A loop tyrosine, next to a run of aspartates and a small nonpolar helix face, marks the binding site on N-glycosidase YbiA from Escherichia coli. All structures and binding effects described here are computed, not measured.

Target: MPVRAQRIQHVMQDTIINFYSTSDDYGDFSNFAAWPIKVDGKTWPTSEHYFQAQKFLDEKYREEIRRVSSPMVAARMGRDRSKPLRKNWESVKEQVMRKALRAKFEQHAELRALLLATAPAKLVEHTENDAYWGDGGHGKGKNRLGYLLMELREQLAIEK

Starting minibinder: MELKLYKGKKFYVVEFEFNGKTYYALAKKGKFPFSISYIKPNLTKEELKKIYKELKKLYKKLQ

Predicted complex (target, then binder):
Amino acid sequence: MPVRAQRIQHVMQDTIINFYSTSDDYGDFSNFAAWPIKVDGKTWPTSEHYFQAQKFLDEKYREEIRRVSSPMVAARMGRDRSKPLRKNWESVKEQVMRKALRAKFEQHAELRALLLATAPAKLVEHTENDAYWGDGGHGKGKNRLGYLLMELREQLAIEK
Amino acid sequence: MELKLYKGKKFYVVEFEFNGKTYYALAKKGKFPFSISYIKPNLTKEELKKIYKELKKLYKKLQ
């Protein structure tokens, strides 16, 4: 009679990992997660702080964004249209996000290991609040954050 | 086999080499068992049994 062994799920094929809130199981993939990053000679409290600050050329306003403790406040400041938006922001915003995500996952070995461990699962920012970076809640959004995370995951696996 | 443990906020992640390939095992803290993920072809049922035995030992020590 064979001994019944506990099963280890050895493949994450066809698995979708939804994330949004920092309290979710995979909430560390959110830009709001409290993992500081060093970029351009400065420490940013989250990747969200960095991303929102790059919308603006005004160095004083960038510093105000960097210095707030809450990524929610940083995001609100990034929506302030009384400040001039960087020219061609829409054309560079994914490059800015790639830089932030690489810094985040390279500088925190636990996050790097977690990201690599999700392969080959599809990563989805599942939220009604954003149809560009996330899936729009209905699943038809572009999920650009999820795709940039999966791109980074592949790059880090090759570089290992 | 040599296991490299990463203690995240919500997960244990174990990195290990098996037959010259790098693999990752993932366990949500407070839960068992580990899930194994990898970037290259599937492990056999017998290979999984060997790996699982070692991961189970590690997880018991983490409790």
């Amino acid at each position: 009679m064979p001994v019944r062994a506990q099963r280890i799920q050895h493949v994450m094929q066809d698995t979708i990992i939804n994330f949004y809130s920092t309290s979710d199981d995979y909430g560390d993939f959110s830009n709001f997660a409290a993992w500081p990053i060093k970029v351009d000679g400065k420490t940013w409290p989250t990747s969200e702080h960095y991303f929102q600050a790059q919308k603006f050329l005004d160095e004083k306003y960038r510093e105000e964004i960097r210095r707030v403790s809450s990524p929610m406040v940083a995001a609100r400041m990034g929506r302030d249209r009384s400040k001039p938006l960087r020219k061609n922001w829409e054309s560079v915003k994914e490059q800015v996000m790639r830089k932030a995500l690489r810094a985040k996952f390279e500088q925190h070995a636990e996050l790097r290991a977690l990201l690599l461990a999700t392969a080959p699962a599809k990563l989805v920012e599942h939220t009604e609040n954003d149809a560009y970076w996330g899936d729009g809640g209905h699943g038809k959004g572009k999920n650009r954050l999820g795709y940039l995370l999966m791109e980074l995951r592949e790059q880090l696996a090759i570089e290992k | 086999m040599e296991l490299k443990l990463y203690k995240g906020k919500k997960f244990y992640v174990v990195e290990f080499e098996f037959n010259g390939k790098t693999y990752y095992a993932l366990a949500k803290k407070g839960k068992f068992p580990f899930s194994i993920s990898y970037i290259k072809p599937n492990l056999t049922k017998e290979e999984l049994k060997k790996i699982y035995k070692e991961l189970k030992k590690l997880y018991k020590k983490l409790q």

Each mutant is made from the template, the best design so far. Residues belong to the binder unless marked as the target's.

## Mutant 1

Q: What does Phe18Val+Leu26Arg+Lys40Phe do? Of the three, only Leu26 makes steady contact, lying against target Tyr26, Leu114 and Ala117.

A: It scores slightly above the start and becomes the template. Arg26, on the third strand, still lies against target Ala117 and hydrogen-bonds to its backbone and to target Tyr26. Its long stem and polar tip plausibly suit this mixed surface.

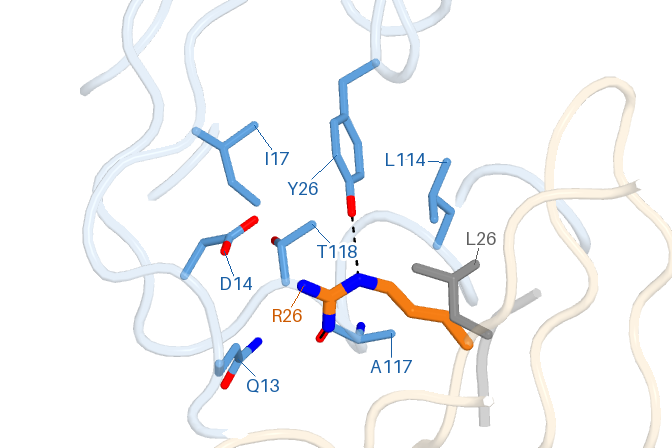
Leu26Arg near target Tyr26, Leu114 and Ala117, with the old side chain gray, the new orange and the target blue. Each close-up shows one of several predicted models, with close polar atoms joined by dashes; only those that persist from model to model count as bonds in the text.

## Mutant 2

Q: How does the loop mutant Ser37Gly+Tyr38Val+Ile39Leu fare? Ser37 hydrogen-bonds to the backbone of target Ala117, and Tyr38 touches target Met12.

A: Predicted binding is about unchanged, so the template stays. Val38 and Leu39 meet target Gln13, and Leu39 also reaches target Ala119 and Pro120, perhaps offsetting the lost bond.

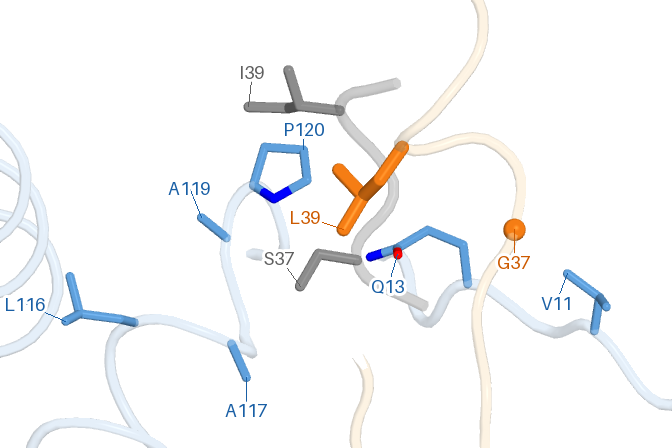
Ile39Leu and Ser37Gly near target Gln13, Ala117 and Pro120.

## Mutant 3

Q: What about Tyr6Met+Phe32His+Lys56Met? Only Tyr6 is engaged, covering Ala109, Glu110 and Ala113 on the target helix.

A: This mutant is predicted to bind far worse. The binder shifts and Met6 keeps only target Ala113, suggesting that a broad ring covers the helix better.

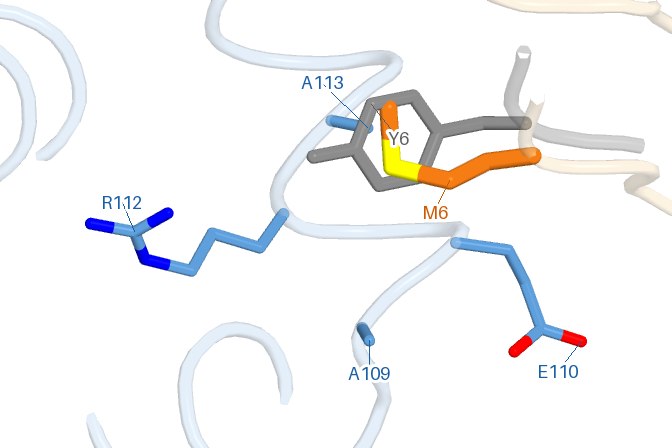
Tyr6Met near target Ala109, Glu110 and Ala113.

## Mutant 4

Q: What follows from Arg26Ala+Phe32Ser+Ser37Gly+Tyr52Arg? Arg26 and Ser37 both bond to target Ala117, while helical Tyr52 touches target Ile8.

A: Predicted binding is weaker. The binder moves, Arg52 leaves target Ile8, and Ala26 cannot replace arginine's hydrogen bonds, a likely part of the cost.

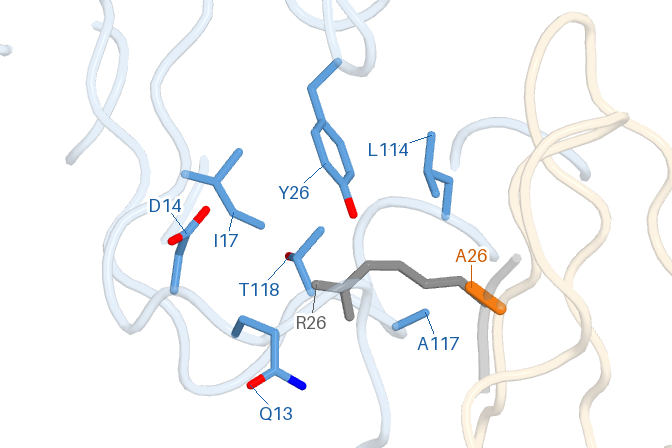
Arg26Ala near target Tyr26 and Ala117.

## Mutant 5

Q: How does Arg26Leu+Ile39Glu+Tyr52Ile compare? Arg26 holds target Tyr26 and Ala117, and Tyr52 meets target Ile8.

A: It scores far below the template. The binder cannot be placed reliably, so contacts offer no explanation.

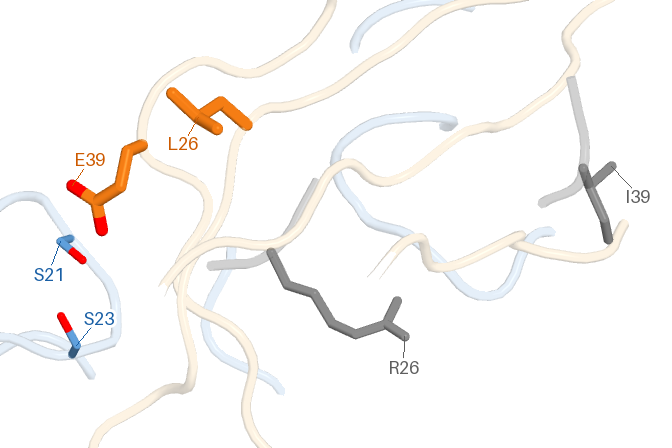
Arg26Leu and Ile39Glu near target Ser21 and Ser23, with the old binder overlaid.

## Mutant 6

Q: What happens with Gly8Lys+Phe34Glu+Ile39Leu? Gly8 grazes target Glu110; the others lack steady partners.

A: It is expected to be a weaker binder. Lys8 pairs with target Asp28 and Leu39 joins the target strand at Ile8, but in a different, apparently less favorable, binding arrangement.

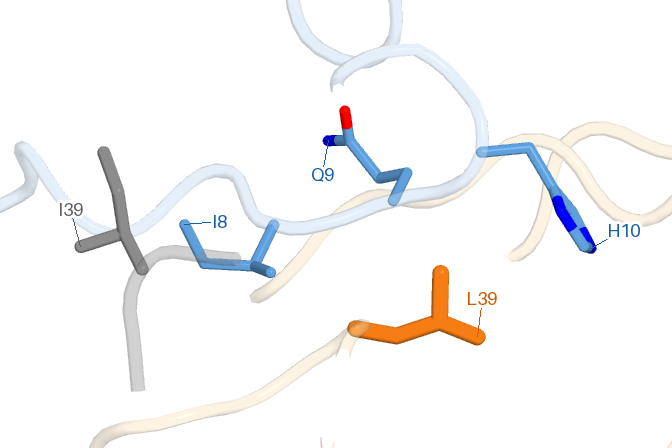
Ile39Leu near target Ile8, Gln9 and His10, with the old binder overlaid.

## Mutant 7

Q: And Lys7Tyr+Phe32Asp+Phe34Ser? Lys7 brushes target Glu110, and neither phenylalanine has a lasting contact.

A: The mutant scores below the template. Tyr7 gains nothing, and Ser37 loses its bond as the binder shifts. The phenylalanines may support the binder's own fold.

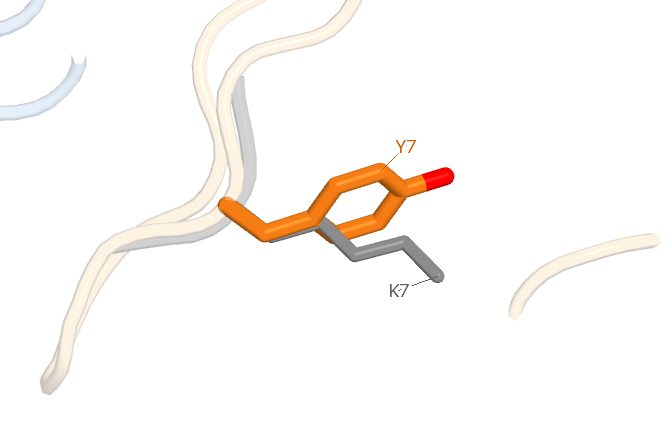
Lys7Tyr, with no target residue close enough to draw.

## Mutant 8

Q: What comes of Thr22Glu+Arg26Leu+Lys28Tyr? Along this strand, Thr22 grazes target Lys160, Arg26 bonds to target Tyr26 and Ala117, and Lys28 pairs with target Asp25.

A: Predicted binding is much weaker, with no dependable placement. Removing two positive charges near an acidic loop may contribute.

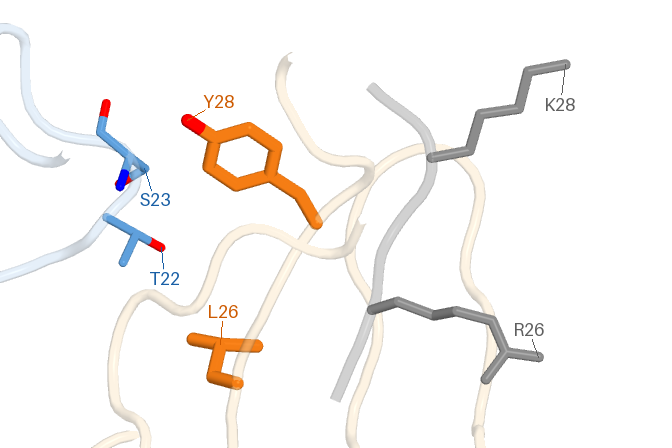
Arg26Leu and Lys28Tyr near target Thr22 and Ser23, with the old binder overlaid.

## Mutant 9

Q: How does Arg26Trp+Ser35Lys+Tyr38Glu do? Arg26 supplies its hydrogen bonds, Ser35 skims target Val11, and Tyr38 touches target Met12.

A: It is predicted to bind worse. In a shifted complex, Trp26 covers target Asp25, Tyr26 and Leu114, and Lys35 pairs with target Asp14. Bulk seems a poor substitute for arginine's bonds.

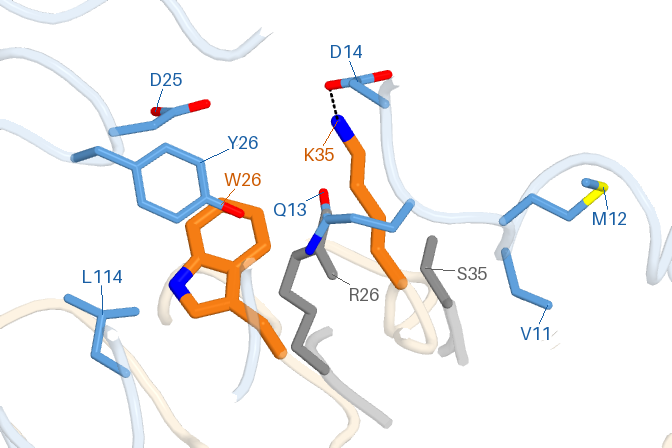
Arg26Trp and Ser35Lys near target Asp14, Tyr26 and Leu114.

## Mutant 10

Q: What does Ser37Gly+Tyr38Val+Asn42Pro do? Ser37 bonds to target Ala117, Tyr38 meets target Met12, and Asn42 has no steady partner.

A: It is predicted to bind better and becomes the template. Val38 rests on target Gln13 and Pro120. Mutant 2 shares the first two mutations, so the difference lies in adding Pro42, keeping Ile39, or both. Proline makes no steady contact but may stiffen the loop.

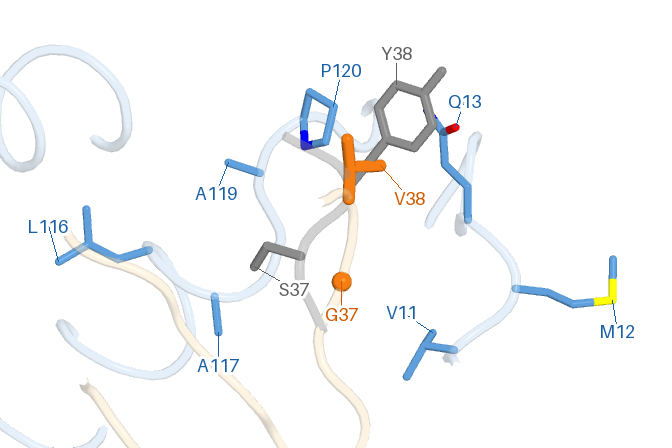
Tyr38Val and Ser37Gly near target Val11, Gln13 and Pro120.

## Mutant 11

Q: What about Lys10Met+Val13Leu+Ser35Val? Lys10 bonds to the target backbone at Thr22 and Asp24, Val13 touches target Ala113 and Leu114, and Ser35 grazes target His10.

A: It scores about level and is not kept. The binder shifts, Leu13 adds target Glu110, and Val35 meets target Arg7 and Val11, possibly balancing the lost Lys10 bonds.

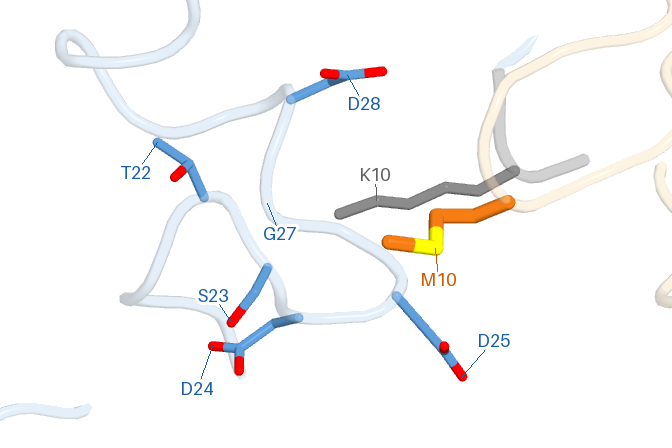
Lys10Met near target Thr22, Ser23 and Asp25.

## Mutant 12

Q: How does Phe32Ser+Pro41Lys+Ile51Ala+Leu62Ile fare? None of these positions steadily touches the target.

A: Predicted binding hardly changes, and the template stays. Although the binder shifts, the new residues also remain off the interface, which probably explains the tolerance.

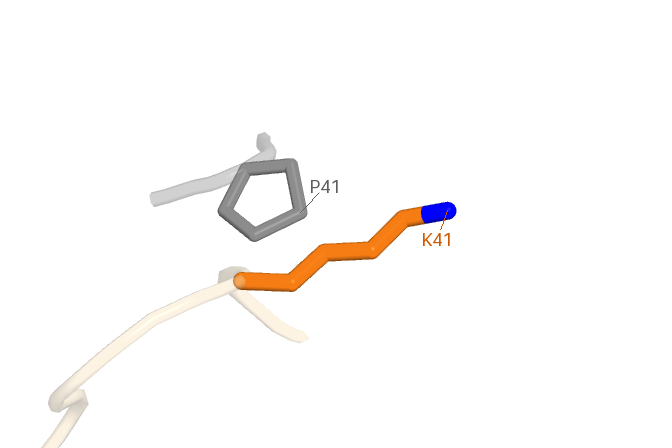
Pro41Lys, with no target residue in range.

## Mutant 13

Q: What follows from Lys7Glu+Arg26Leu+Phe40Gly? Lys7 skims target Glu110, Arg26 holds target Tyr26 and Ala117, and Phe40 is unengaged.

A: It is expected to be a much weaker binder. It docks differently, with Leu26 off the target, consistent with arginine helping to set the orientation.

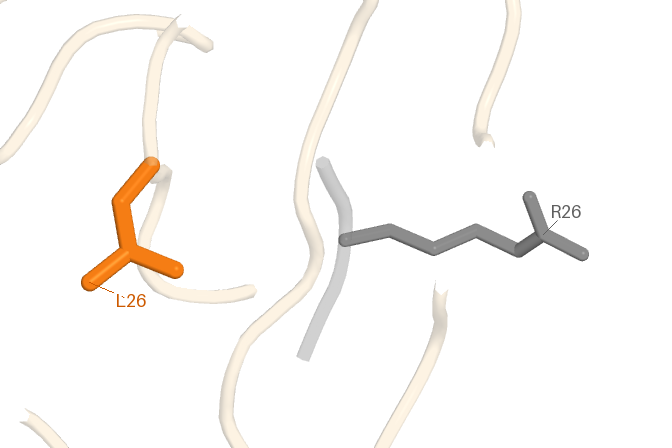
Arg26Leu, with the old binder overlaid and no target residue nearby.

## Mutant 14

Q: And Tyr6Val+Lys7His+Arg26Leu+Ser35Tyr? Tyr6 and Arg26 both sit on the target helix, while Lys7 and Ser35 make only glancing contact.

A: It scores far below the template. No trustworthy complex emerges, though losing two helix contacts together is a plausible cause.

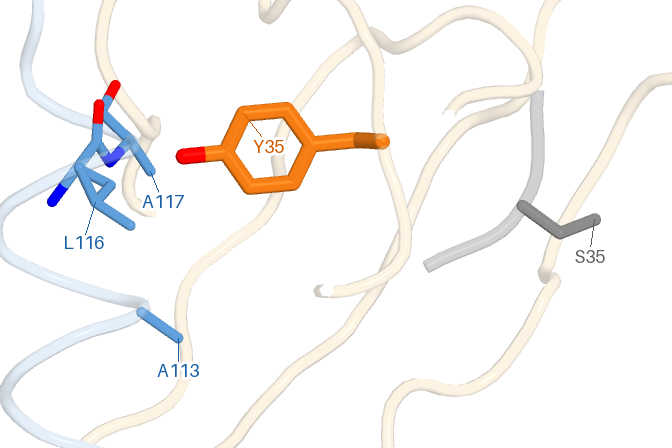
Ser35Tyr near target Ala113, Leu116 and Ala117, with the old binder overlaid.

## Mutant 15

Q: What happens with Pro33Met+Val38Phe+Tyr52Leu? Val38 touches target Gln13 and Pro120, and Tyr52 now meets target Gln9.

A: Predicted binding is similar, leaving the template in place. Phe38 keeps valine's partners and adds a backbone bond to target Val11, Met33 reaches target Arg7 and Gln9, and Leu52 touches target Ile8. Why the extra contacts bring no gain is unclear.

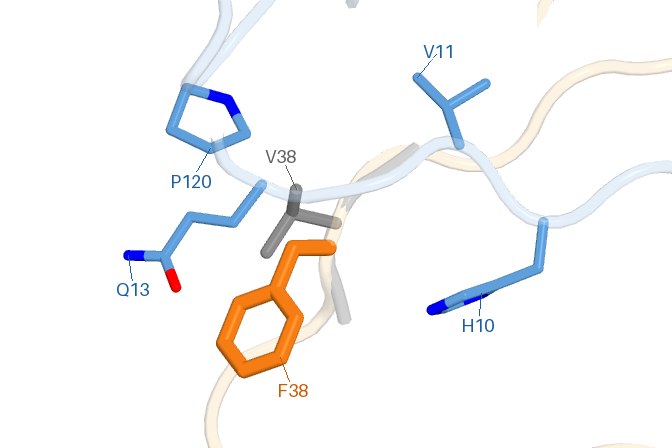
Val38Phe near target Val11, Gln13 and Pro120.

## Mutant 16

Q: How does Ser35Leu+Val38Tyr+Leu43Ile compare? Ser35 brushes target His10, and Val38 rests on target Gln13 and Pro120.

A: It is predicted to bind far worse. Tyr38 moves to target His10, Val11 and Asp14, while Lys9 and Lys10 each lose a hydrogen bond. Since phenylalanine is tolerated at 38, the binder's displacement seems a likelier cause than ring size.

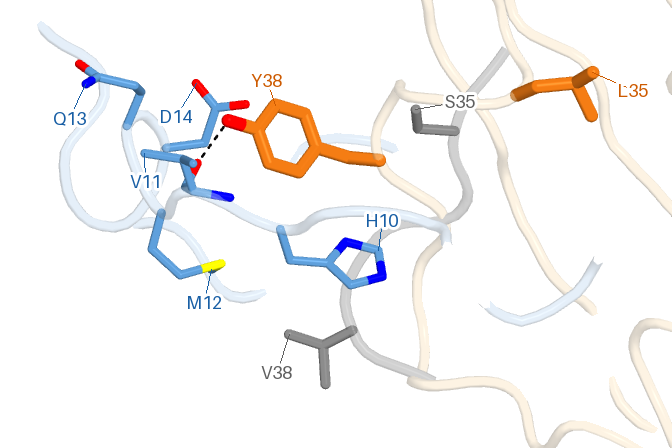
Val38Tyr and Ser35Leu near target His10, Val11 and Asp14, with the old binder overlaid.

## Mutant 17

Q: What comes of Lys21Tyr+Pro33Glu+Ile39Leu+Pro41Lys? None of the old residues has a lasting target contact.

A: Predicted binding is stronger, making this the template. Leu39 settles against target Leu116, Ala119 and Ala157, a nonpolar patch suited to leucine. Mutants 2 and 6 carry Leu39 without improving, so its setting, now with two prolines removed, may matter.

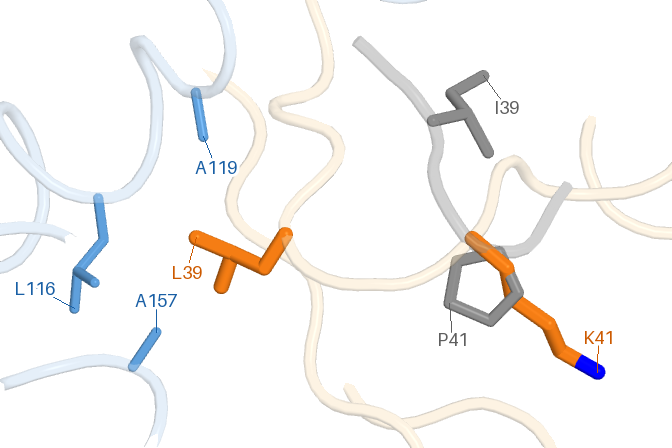
Ile39Leu and Pro41Lys near target Leu116, Ala119 and Ala157, with the old binder overlaid.

## Mutant 18

Q: What does Lys10Ala+Ser35Leu+Val38Met do? Lys10 bonds to target Thr22 and Asp24, Ser35 grazes target Gln9 and Val11, and Val38 contacts target His10 and Ala119.

A: It scores below the template. Met38 preserves valine's contacts and Leu35 touches target Gln9, but Ala10 loses the bonds. Met10 also lacks them and is tolerated, so alanine's smaller surface or Leu35 may be responsible.

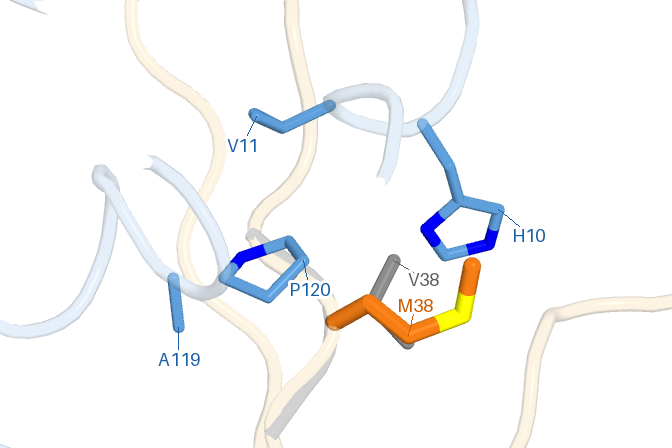
Val38Met near target His10 and Ala119.

## What the target wants

Mutant 17, which carries forward mutants 1 and 10, is the best design and is predicted to bind far better than the start.

Final sequence: MELKLYKGKKFYVVEFEVNGYTYYARAKKGKFEFSIGVLFKPLTKEELKKIYKELKKLYKKLQ

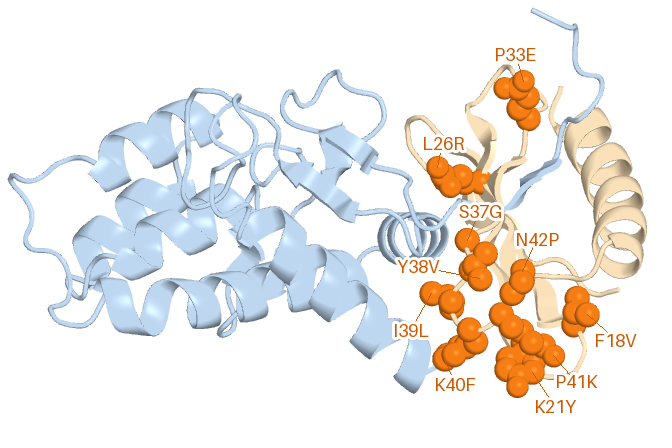
The final complex, with the target pale blue, the binder pale orange and mutated side chains as orange spheres.

The predictions favor a sheet that covers the target helix around Ala113, Leu114 and Ala117 with aromatic and nonpolar side chains: Tyr6, Phe11, Val13 and Tyr24. Beside them, Arg26 combines packing with hydrogen bonds. Lys10 and Lys28 suit the target's acidic loop, and Glu15 pairs with target Lys160.

In the confidently modelled final complex, Phe34 and Ile36 pair backbones with target Arg7, Gln9 and Val11. Gly37 and Val38 do likewise with target Ala117 and Ala119, and aliphatic Leu39 covers the adjacent nonpolar patch.

The predictions disfavor replacing Arg26 or Tyr6, and placing leucine at 35. Every such mutant scores below its template, although each carries other mutations too. New contacts that come with a displaced binder bring no predicted gain.